Student: Which surface of the target does this binder cover? The target is a DUF86 domain-containing protein from unclassified Hoeflea, perhaps only one domain of it, and the binder is a nanobody, a single antibody domain that reaches its target mainly through three loops, CDR1, CDR2 and CDR3. Both chains are numbered sequentially from the first residue shown, not by an antibody scheme.
Target sequence: MIDDPYLADMMKSMLAWCEKAETIASYQQLDSFRVDEIRQLALAKVVEQIGETAGRMLERWPDWVKANQQLRLIDAYAMRNRLVHGYDRIDLEILFYTARETVPQLAAQLRTILGGFDDKS
Starting nanobody sequence: QVQLVESGGGLVQAGGSLRLSCAASGSTSYIVEMGWYRQAPGKQREVVATSGGWDFKEYADSVKGRFTISRDNDKNTVDLQMNNLKPEDTADYYCRAIALDEGLKEYDYWGQGTQVTVSS

Computed backbone of the complex, before any changes:
Amino acid sequence: MIDDPYLADMMKSMLAWCEKAETIASYQQLDSFRVDEIRQLALAKVVEQIGETAGRMLERWPDWVKANQQLRLIDAYAMRNRLVHGYDRIDLEILFYTARETVPQLAAQLRTILGGFDDKS
Amino acid sequence: QVQLVESGGGLVQAGGSLRLSCAASGSTSYIVEMGWYRQAPGKQREVVATSGGWDFKEYADSVKGRFTISRDNDKNTVDLQMNNLKPEDTADYYCRAIALDEGLKEYDYWGQGTQVTVSS
């Protein structure tokens, strides 16, 4: 399953979304983010897409996802649900922290797994 | 199904503290969020604090700095530490959990509630 090209493509797609989130947030402070509505919308869309991709992985490769719980893909999907269906507006602090801390950790984990495909015997 | 069991409510003097606890048990659902809601007499139920995906925490403005939510994903428990309690914190407090089934459908579960009374 680790050599599944569709799974690898899905992980590359998720990593691309993660890199967009990092770029959007990379030079922002929370105070400047609070007044930048364009960045707020862009970041919300990107985080939503990370979660959407996680949902597709959960549906198509459930055993692989169980073997890779360190990625916390269930949490990514849950965040997408908050952004799409939320009872309340998402707190801008939560969105900012997601982009500055949580998403970079996911991106690093995806890079490690994708680099491991090259090391296989 | 998920079952929620709450504990820790009671009567306390203003300025005091209480710790609410909630444990989720039941079927194989994956719990993605747990939280505390409250309903005072004559008022609508309102969110107090939640702990969602990636352990993000949210608090109602009225409780920030006084209440702390903590969640243990391994035990499927959520606690609410309530400090510096005020008479306006008097309410029935309800545990809520959001879970996903195998098809990624979300389900809401609610506890039976625990009463918190803060006397002046």

Tutor: Mostly a face built from helices. Its middle is greasy, with I74, Y77, A78, M79, I94 and Y97 of the target, and around it lie charged and polar residues: E59, R72, D75, N81 and R82. In the starting design, CDR1 places Y30 and V32 by I74, while E33 forms a salt bridge with R82. CDR2 brings W54 and F56 to the greasy middle, D55 to R72 and E58 to R82. CDR3 adds L100, L104 and E106. Every structure here, and every verdict on binding, is computed; nothing has been measured in a laboratory.

Student: The first design changes CDR1 and CDR3 together, with Y30→W and L104→R. How does it compare with the starting design?

Tutor: Computed binding stays about level, so the starting design remains the running best. Y30 touches the target's I74; W30 keeps that and spreads to L58, P62, V65 and K66. L104 lies against G55, L58, E59 and Y77, whereas R104 forms salt bridges with E52 and E59, as a positive side chain can beside acids. However, the whole binder shifts, and contacts elsewhere are lost, including the hydrogen bond from W54's backbone to D75. The gains and losses may roughly cancel.

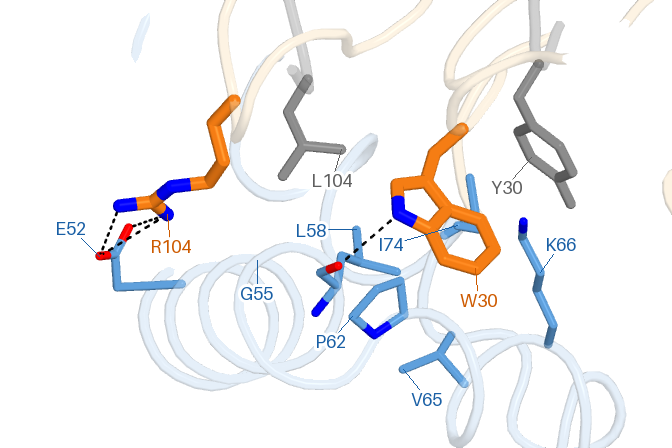
Y30→W and L104→R near target residues E52, G55, L58, E59, P62, V65, K66 and I74, with old side chains gray, new ones orange and the target's residues blue. In every panel, a dashed line is a polar contact in that particular model; the description keeps to bonds found in a majority of the models.

Student: Next, T50→Y in CDR2 and E106→G in CDR3, again on the starting design. What happens?

Tutor: This one comes out behind in the prediction and is set aside. T50 has no lasting contact with the target, while Y50 reaches R82 and hydrogen-bonds to it. At the other site, E106 hydrogen-bonds to N81, and G106 touches nothing. Glycine has no side chain to offer N81, which may be why the new contact at R82 isn't enough, though the two mutations are not tested apart.

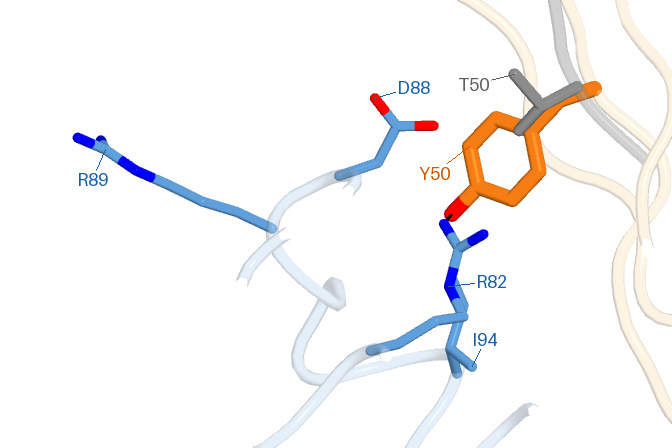
T50→Y, shown with target residues R82, D88, R89 and I94.

Student: What about E58→L in CDR2 with E106→F in CDR3?

Tutor: Predicted affinity increases, and both mutations carry forward into a new running best. E58 has a salt bridge with R82 and touches I94; L58 gives up the charge pairing and rests against I94 and D91. E106 bonds to N81, while F106 stays beside N81 and also covers Y77 and A78. The likely reason is that greasy side chains suit this greasy part of the target, and E33 still pairs with R82. L104's backbone now hydrogen-bonds to Y77 as well. Which mutation matters more is not settled here.

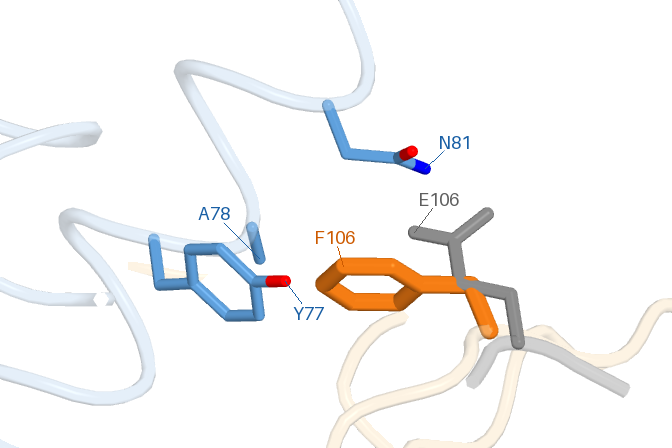
E106→F beside target residues Y77, A78 and N81.

Student: On that running best, W54→Q in CDR2 and L104→F in CDR3?

Tutor: Predicted to bind far worse, so neither is kept. W54 is a broad anchor, lying across R72, D75, A76, M79, T98 and T102, with its backbone bonded to D75. L104 sits on L58, E59 and Y77. The modelled complex is too uncertain to say what Q54 or F104 touches. Glutamine is polar and has no aromatic ring, so it is probably a poor stand-in for tryptophan on this surface, but F104 may share the blame.

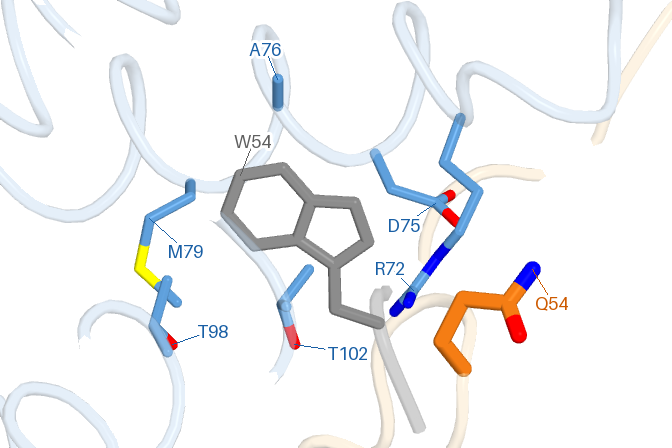
W54→Q with target residues R72, D75, A76, M79, T98 and T102.

Student: Then D55→N in CDR2 with F106→L in CDR3?

Tutor: Computed binding goes down sharply, and the running best is unchanged. D55 holds R72 through a salt bridge, and F106 lies on Y77, A78 and N81. Again the model gives no dependable placement, so the new contacts are unknown. Asparagine carries no charge and cannot form that salt bridge, which is a plausible cost. The part played by L106 can't be separated from it.

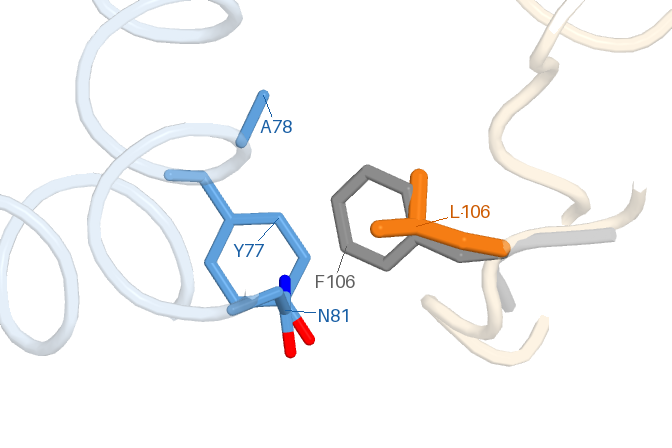
F106→L near target residues Y77, A78 and N81.

Student: And if two CDR3 positions trade residues, L104→F and F106→L?

Tutor: This design falls far behind the running best in the prediction. The same two greasy residue types are present, only exchanged, and the model can no longer place the binder reliably. Before the swap, L104 covers L58, E59 and Y77, and F106 covers Y77, A78 and N81. Perhaps each spot prefers its own size of side chain, but without trustworthy contacts that remains a guess.

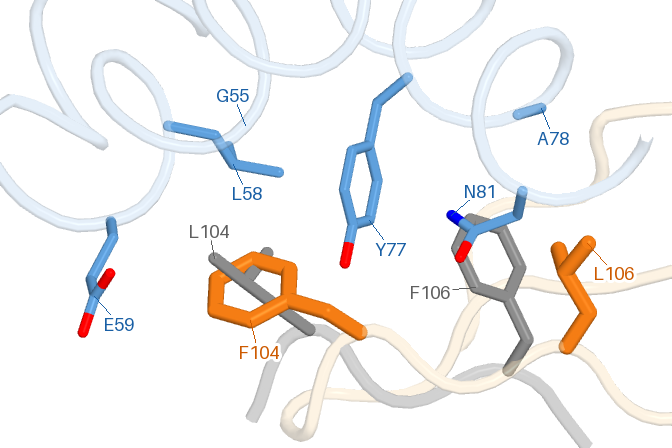
L104→F and F106→L around target residues G55, L58, E59, Y77, A78 and N81.

Student: Another pair in CDR3: L104→R and D108→Y?

Tutor: It is predicted to weaken binding, so L104 and D108 stay. R104 looks busy: it has a salt bridge with E59, a side-chain hydrogen bond to Y77, and contact with G55, and it keeps the backbone bond to Y77. What it loses is L104's contact with L58. D108 has no steady contact, and Y108 only grazes N81. The contacts don't clearly explain the drop; they do show that added polar bonds need not bring a predicted gain.

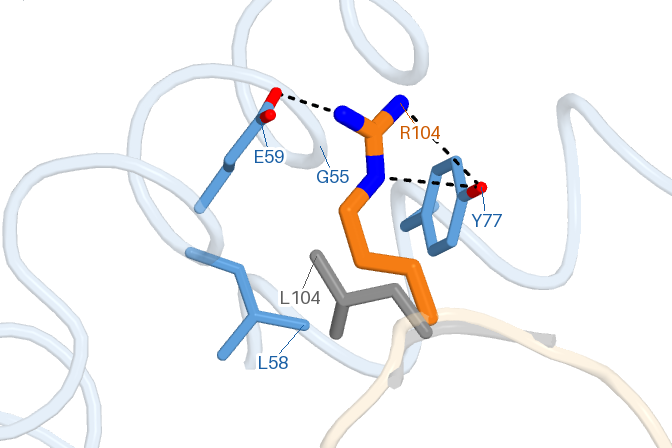
L104→R with target residues G55, L58, E59 and Y77.

Student: Now two neighbours in CDR2, G53→P and W54→F?

Tutor: Computed binding goes up, and both mutations join the running best. G53 makes only light contact with D75 and M79, while P53 settles on D75, A78, M79 and R82. F54 keeps most of what W54 has, including the backbone bond to D75, but loses T98. Nearby, F56 picks up Y97 and T98 and lets go of R82. Proline has a side chain where glycine has none, which probably helps it cover more of the helix. The pair is judged together, so neither gets sole credit.

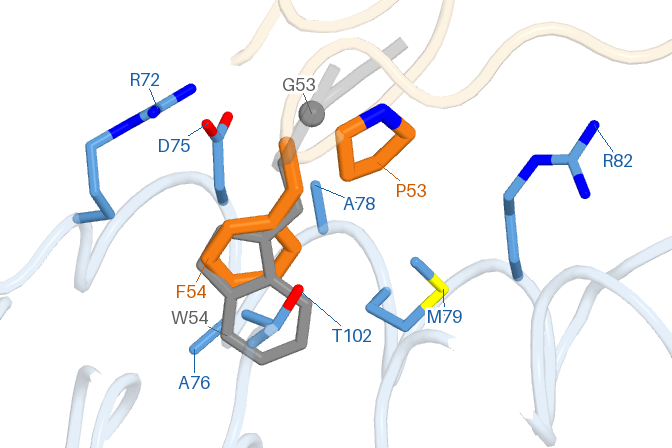
G53→P and W54→F with target residues R72, D75, A76, A78, M79, R82 and T102.

Student: On this newer running best, S29→V in CDR1 and K105→E in CDR3?

Tutor: Predicted affinity hardly moves, and the running best stands. Neither S29 nor K105 has a steady contact with the target, and neither do V29 and E105. Even reversing a charge at 105 leaves the prediction about where it was, presumably because no target residue is close enough to respond.

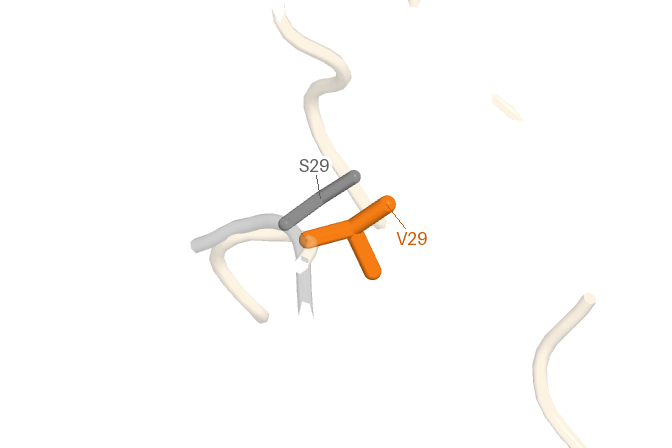
S29→V, with no target residue close enough to be drawn.

Student: What of L58→T in CDR2 with F106→I in CDR3?

Tutor: The prediction puts it far behind. T58 still meets I94 but loses D91. I106 stays by N81 and reaches Y87, yet leaves Y77 and A78, which F106 covers. F56 also comes away from M79. Both new side chains are smaller than the old ones, so thinner greasy cover is a reasonable explanation, shared between two mutations. L58 and F106 remain.

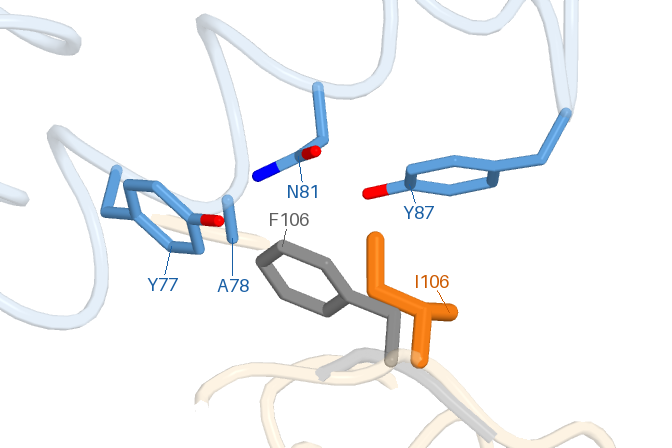
F106→I with target residues Y77, A78, N81 and Y87.

Student: Y30→M in CDR1 and D55→R in CDR2?

Tutor: This pair is predicted to bind worse and is dropped. M30 keeps the contact with I74, so little changes there. At 55, the salt bridge from D55 to R72 disappears, and R55 only brushes R72. Two positive charges repel, which probably makes this a poor match. T50 gains a hydrogen bond to R82, but that does not rescue the design.

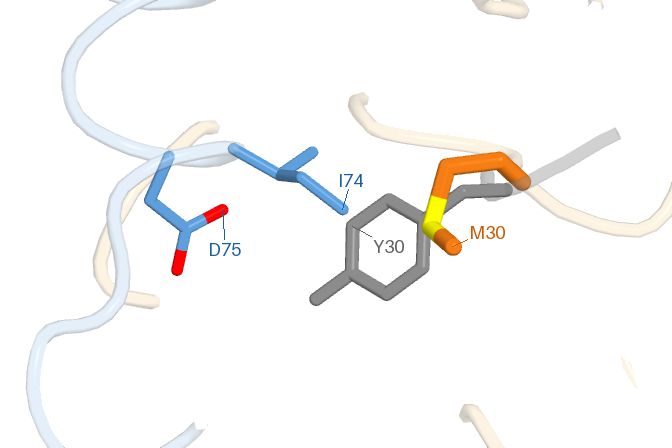
Y30→M near target residues I74 and D75.

Student: F56→Y in CDR2 with L104→I in CDR3?

Tutor: Roughly a tie in predicted affinity, so the running best does not change. Y56 keeps F56's place on M79, I94, Y97 and T98, and its side chain adds hydrogen bonds to Y97's backbone and to T102. I104 reproduces the contacts of L104, backbone bond to Y77 included. Leucine and isoleucine are alike in size and greasiness, which fits the small effect. Why the extra bonds from Y56 bring no visible gain, the contacts don't say.

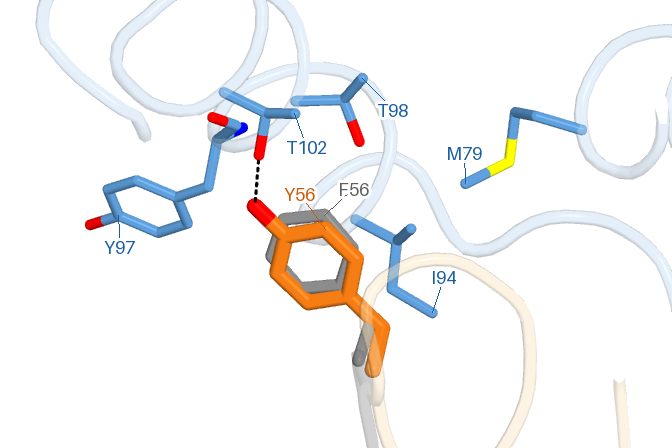
F56→Y with target residues M79, I94, Y97, T98 and T102.

Student: P53→L and L58→M, both in CDR2?

Tutor: Predicted binding drops by a large margin, so P53 and L58 stay. Curiously, L53 touches the same residues as P53: D75, A78, M79 and R82. M58 holds I94 but not D91. The larger disturbance is next door, where F54 and F56 both leave M79 and F56 also leaves T98, moving towards E93. Both replacements are greasy, so greasiness alone is not enough; perhaps the shape of the loop has changed.

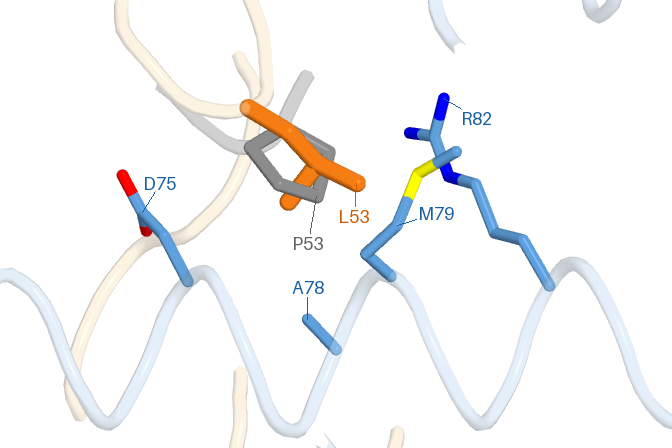
P53→L with target residues D75, A78, M79 and R82.

Student: P53→A in CDR2 and L100→I in CDR3?

Tutor: Behind the running best again in the prediction, though not by the widest margin. A53 keeps only D75, while P53 also covers A78, M79 and R82. Alanine's smaller side chain probably accounts for that shrinkage. L100 rests on Y77, and I100 turns to I74 and A78 instead. Either change could contribute to the loss, and neither is adopted.

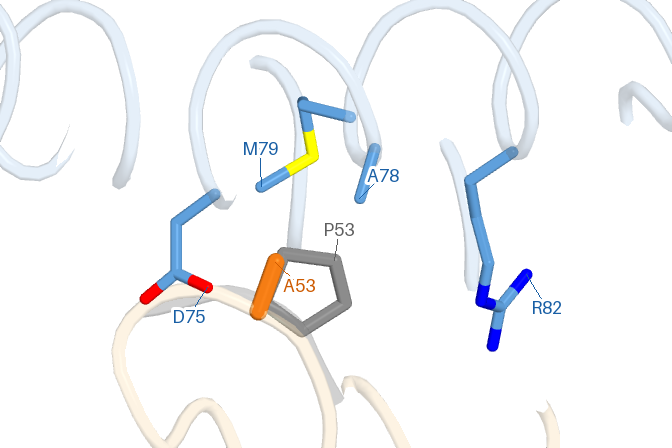
P53→A with target residues D75, A78, M79 and R82.

Student: Two tryptophans next, V32→W in CDR1 and F106→W in CDR3?

Tutor: Computed binding falls steeply, and the running best holds. V32 sits on A78, and F106 covers Y77, A78 and N81. The model cannot settle where the altered binder goes, so no new contacts can be trusted. Tryptophan is bulkier than either residue it replaces, and crowding near A78 is possible, but the structure can't confirm it.

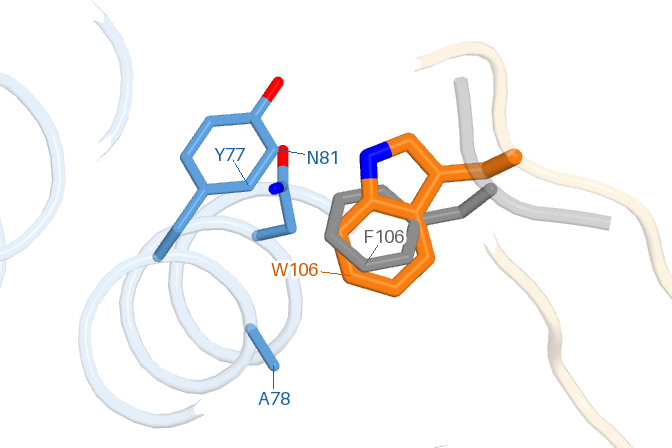
F106→W near target residues Y77, A78 and N81.

Student: What if F54→W in CDR2 comes with F106→E in CDR3, both returning to the starting residues?

Tutor: Predicted affinity is about the same, so F54 and F106 stay by default. W54 regains T98 but loses the backbone bond to D75. E106 again hydrogen-bonds to N81 and gives up Y77 and A78. Both of 54's options are large and aromatic, which may be why the site accepts either. At 106, a polar bond and a greasy contact seem to be workable alternatives, at least in this pairing.

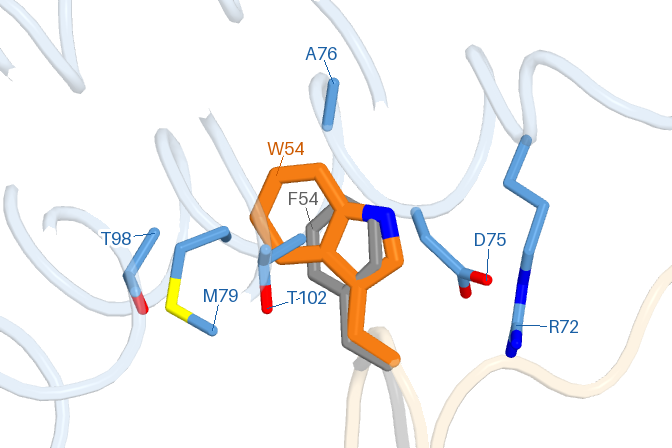
F54→W with target residues R72, D75, A76, M79, T98 and T102.

Student: Y30→I and V32→I, both in CDR1?

Tutor: No clear change in computed binding, and neither is carried forward. I30 just grazes I74, where Y30 makes fuller contact, while I32 stays on A78 as V32 does. Valine and isoleucine are close relatives, so an even result at 32 is unsurprising. The weakened touch at 30 appears to cost little.

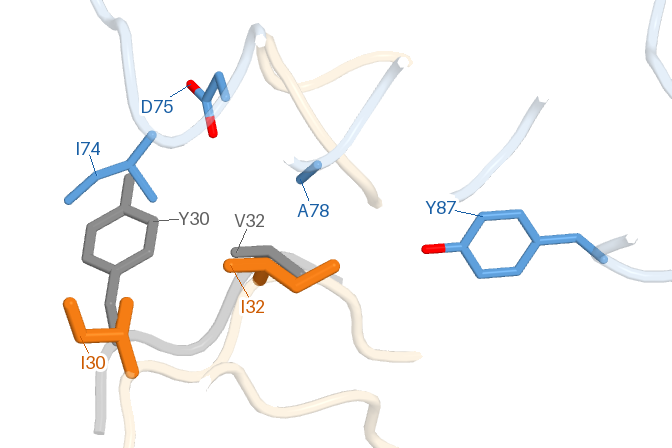
Y30→I and V32→I near target residues I74, D75, A78 and Y87.

Student: And P53→V in CDR2 with L100→F in CDR3?

Tutor: It comes out behind in the prediction, so P53 and L100 remain. V53 stays on A78 and M79 but loses D75 and R82. F100 actually reaches further than L100, adding L58 and I74 to Y77. Meanwhile F54 and F56 leave M79, and F56 leaves T98. The likely reading is that a larger greasy residue at 100 can't make up for a loosened CDR2.

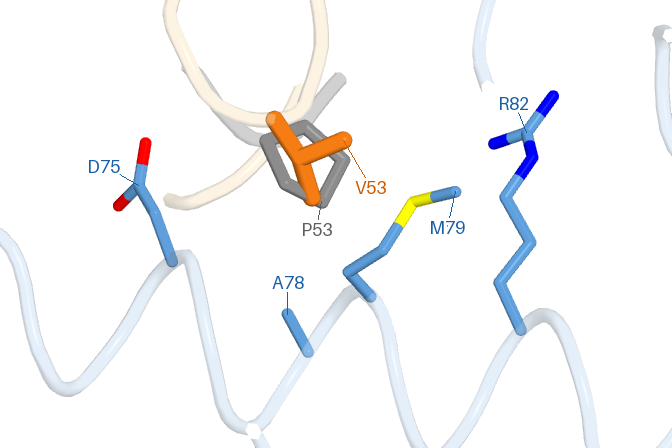
P53→V with target residues D75, A78, M79 and R82.

Student: So which design is the best overall, and how far has it come?

Tutor: It is the starting nanobody with G53→P, W54→F, E58→L and E106→F, and it is predicted to bind far better than the starting design.
Final nanobody sequence: QVQLVESGGGLVQAGGSLRLSCAASGSTSYIVEMGWYRQAPGKQREVVATSGPFDFKLYADSVKGRFTISRDNDKNTVDLQMNNLKPEDTADYYCRAIALDEGLKFYDYWGQGTQVTVSS

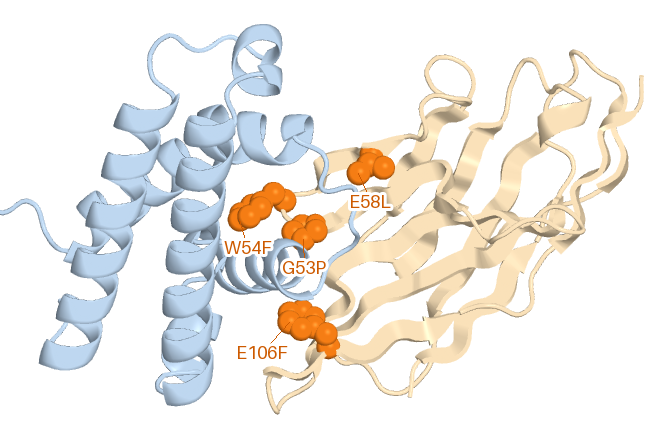
The whole final complex, target pale blue and binder pale orange, with the side chains that differ from the start as orange spheres.

Student: What does this target want from a binder, then?

Tutor: The predictions favor a CDR2 that lies closely on the greasy helical face. Position 54 calls for a large aromatic: F and W serve about equally, while Q appears in a design that falls far behind. F56 belongs beside M79, I94, Y97 and T98, and Y is tolerated there. P is favored at 53, since L, A and V all come with losses, and L at 58, since T and M do too. Each of those has a partner mutation, so the blame stays shared. Returning 54 and 106 to their starting residues costs little, which hints that P53 and L58 together bring much of the predicted gain.

Charge matters at the edges. D55 should stay acidic to face the target's R72; both N and R there accompany losses. E33 pairs with R82 throughout and is never varied, so its importance is only inferred.

In CDR3, 104 suits a medium greasy residue, L or I. Both designs with F there do far worse, and R gives mixed results. At 106, F or E is workable, whereas G, L, I and W all appear in weaker designs. L100 is best left alone for now, as its replacements were tried only alongside changes at P53. In CDR1, 30 is forgiving, and 32 accepts V or I.

What to avoid is judging a mutation by its own new contacts. Added hydrogen bonds or wider reach often bring no predicted gain here, particularly when F54 and F56 lose their hold on M79.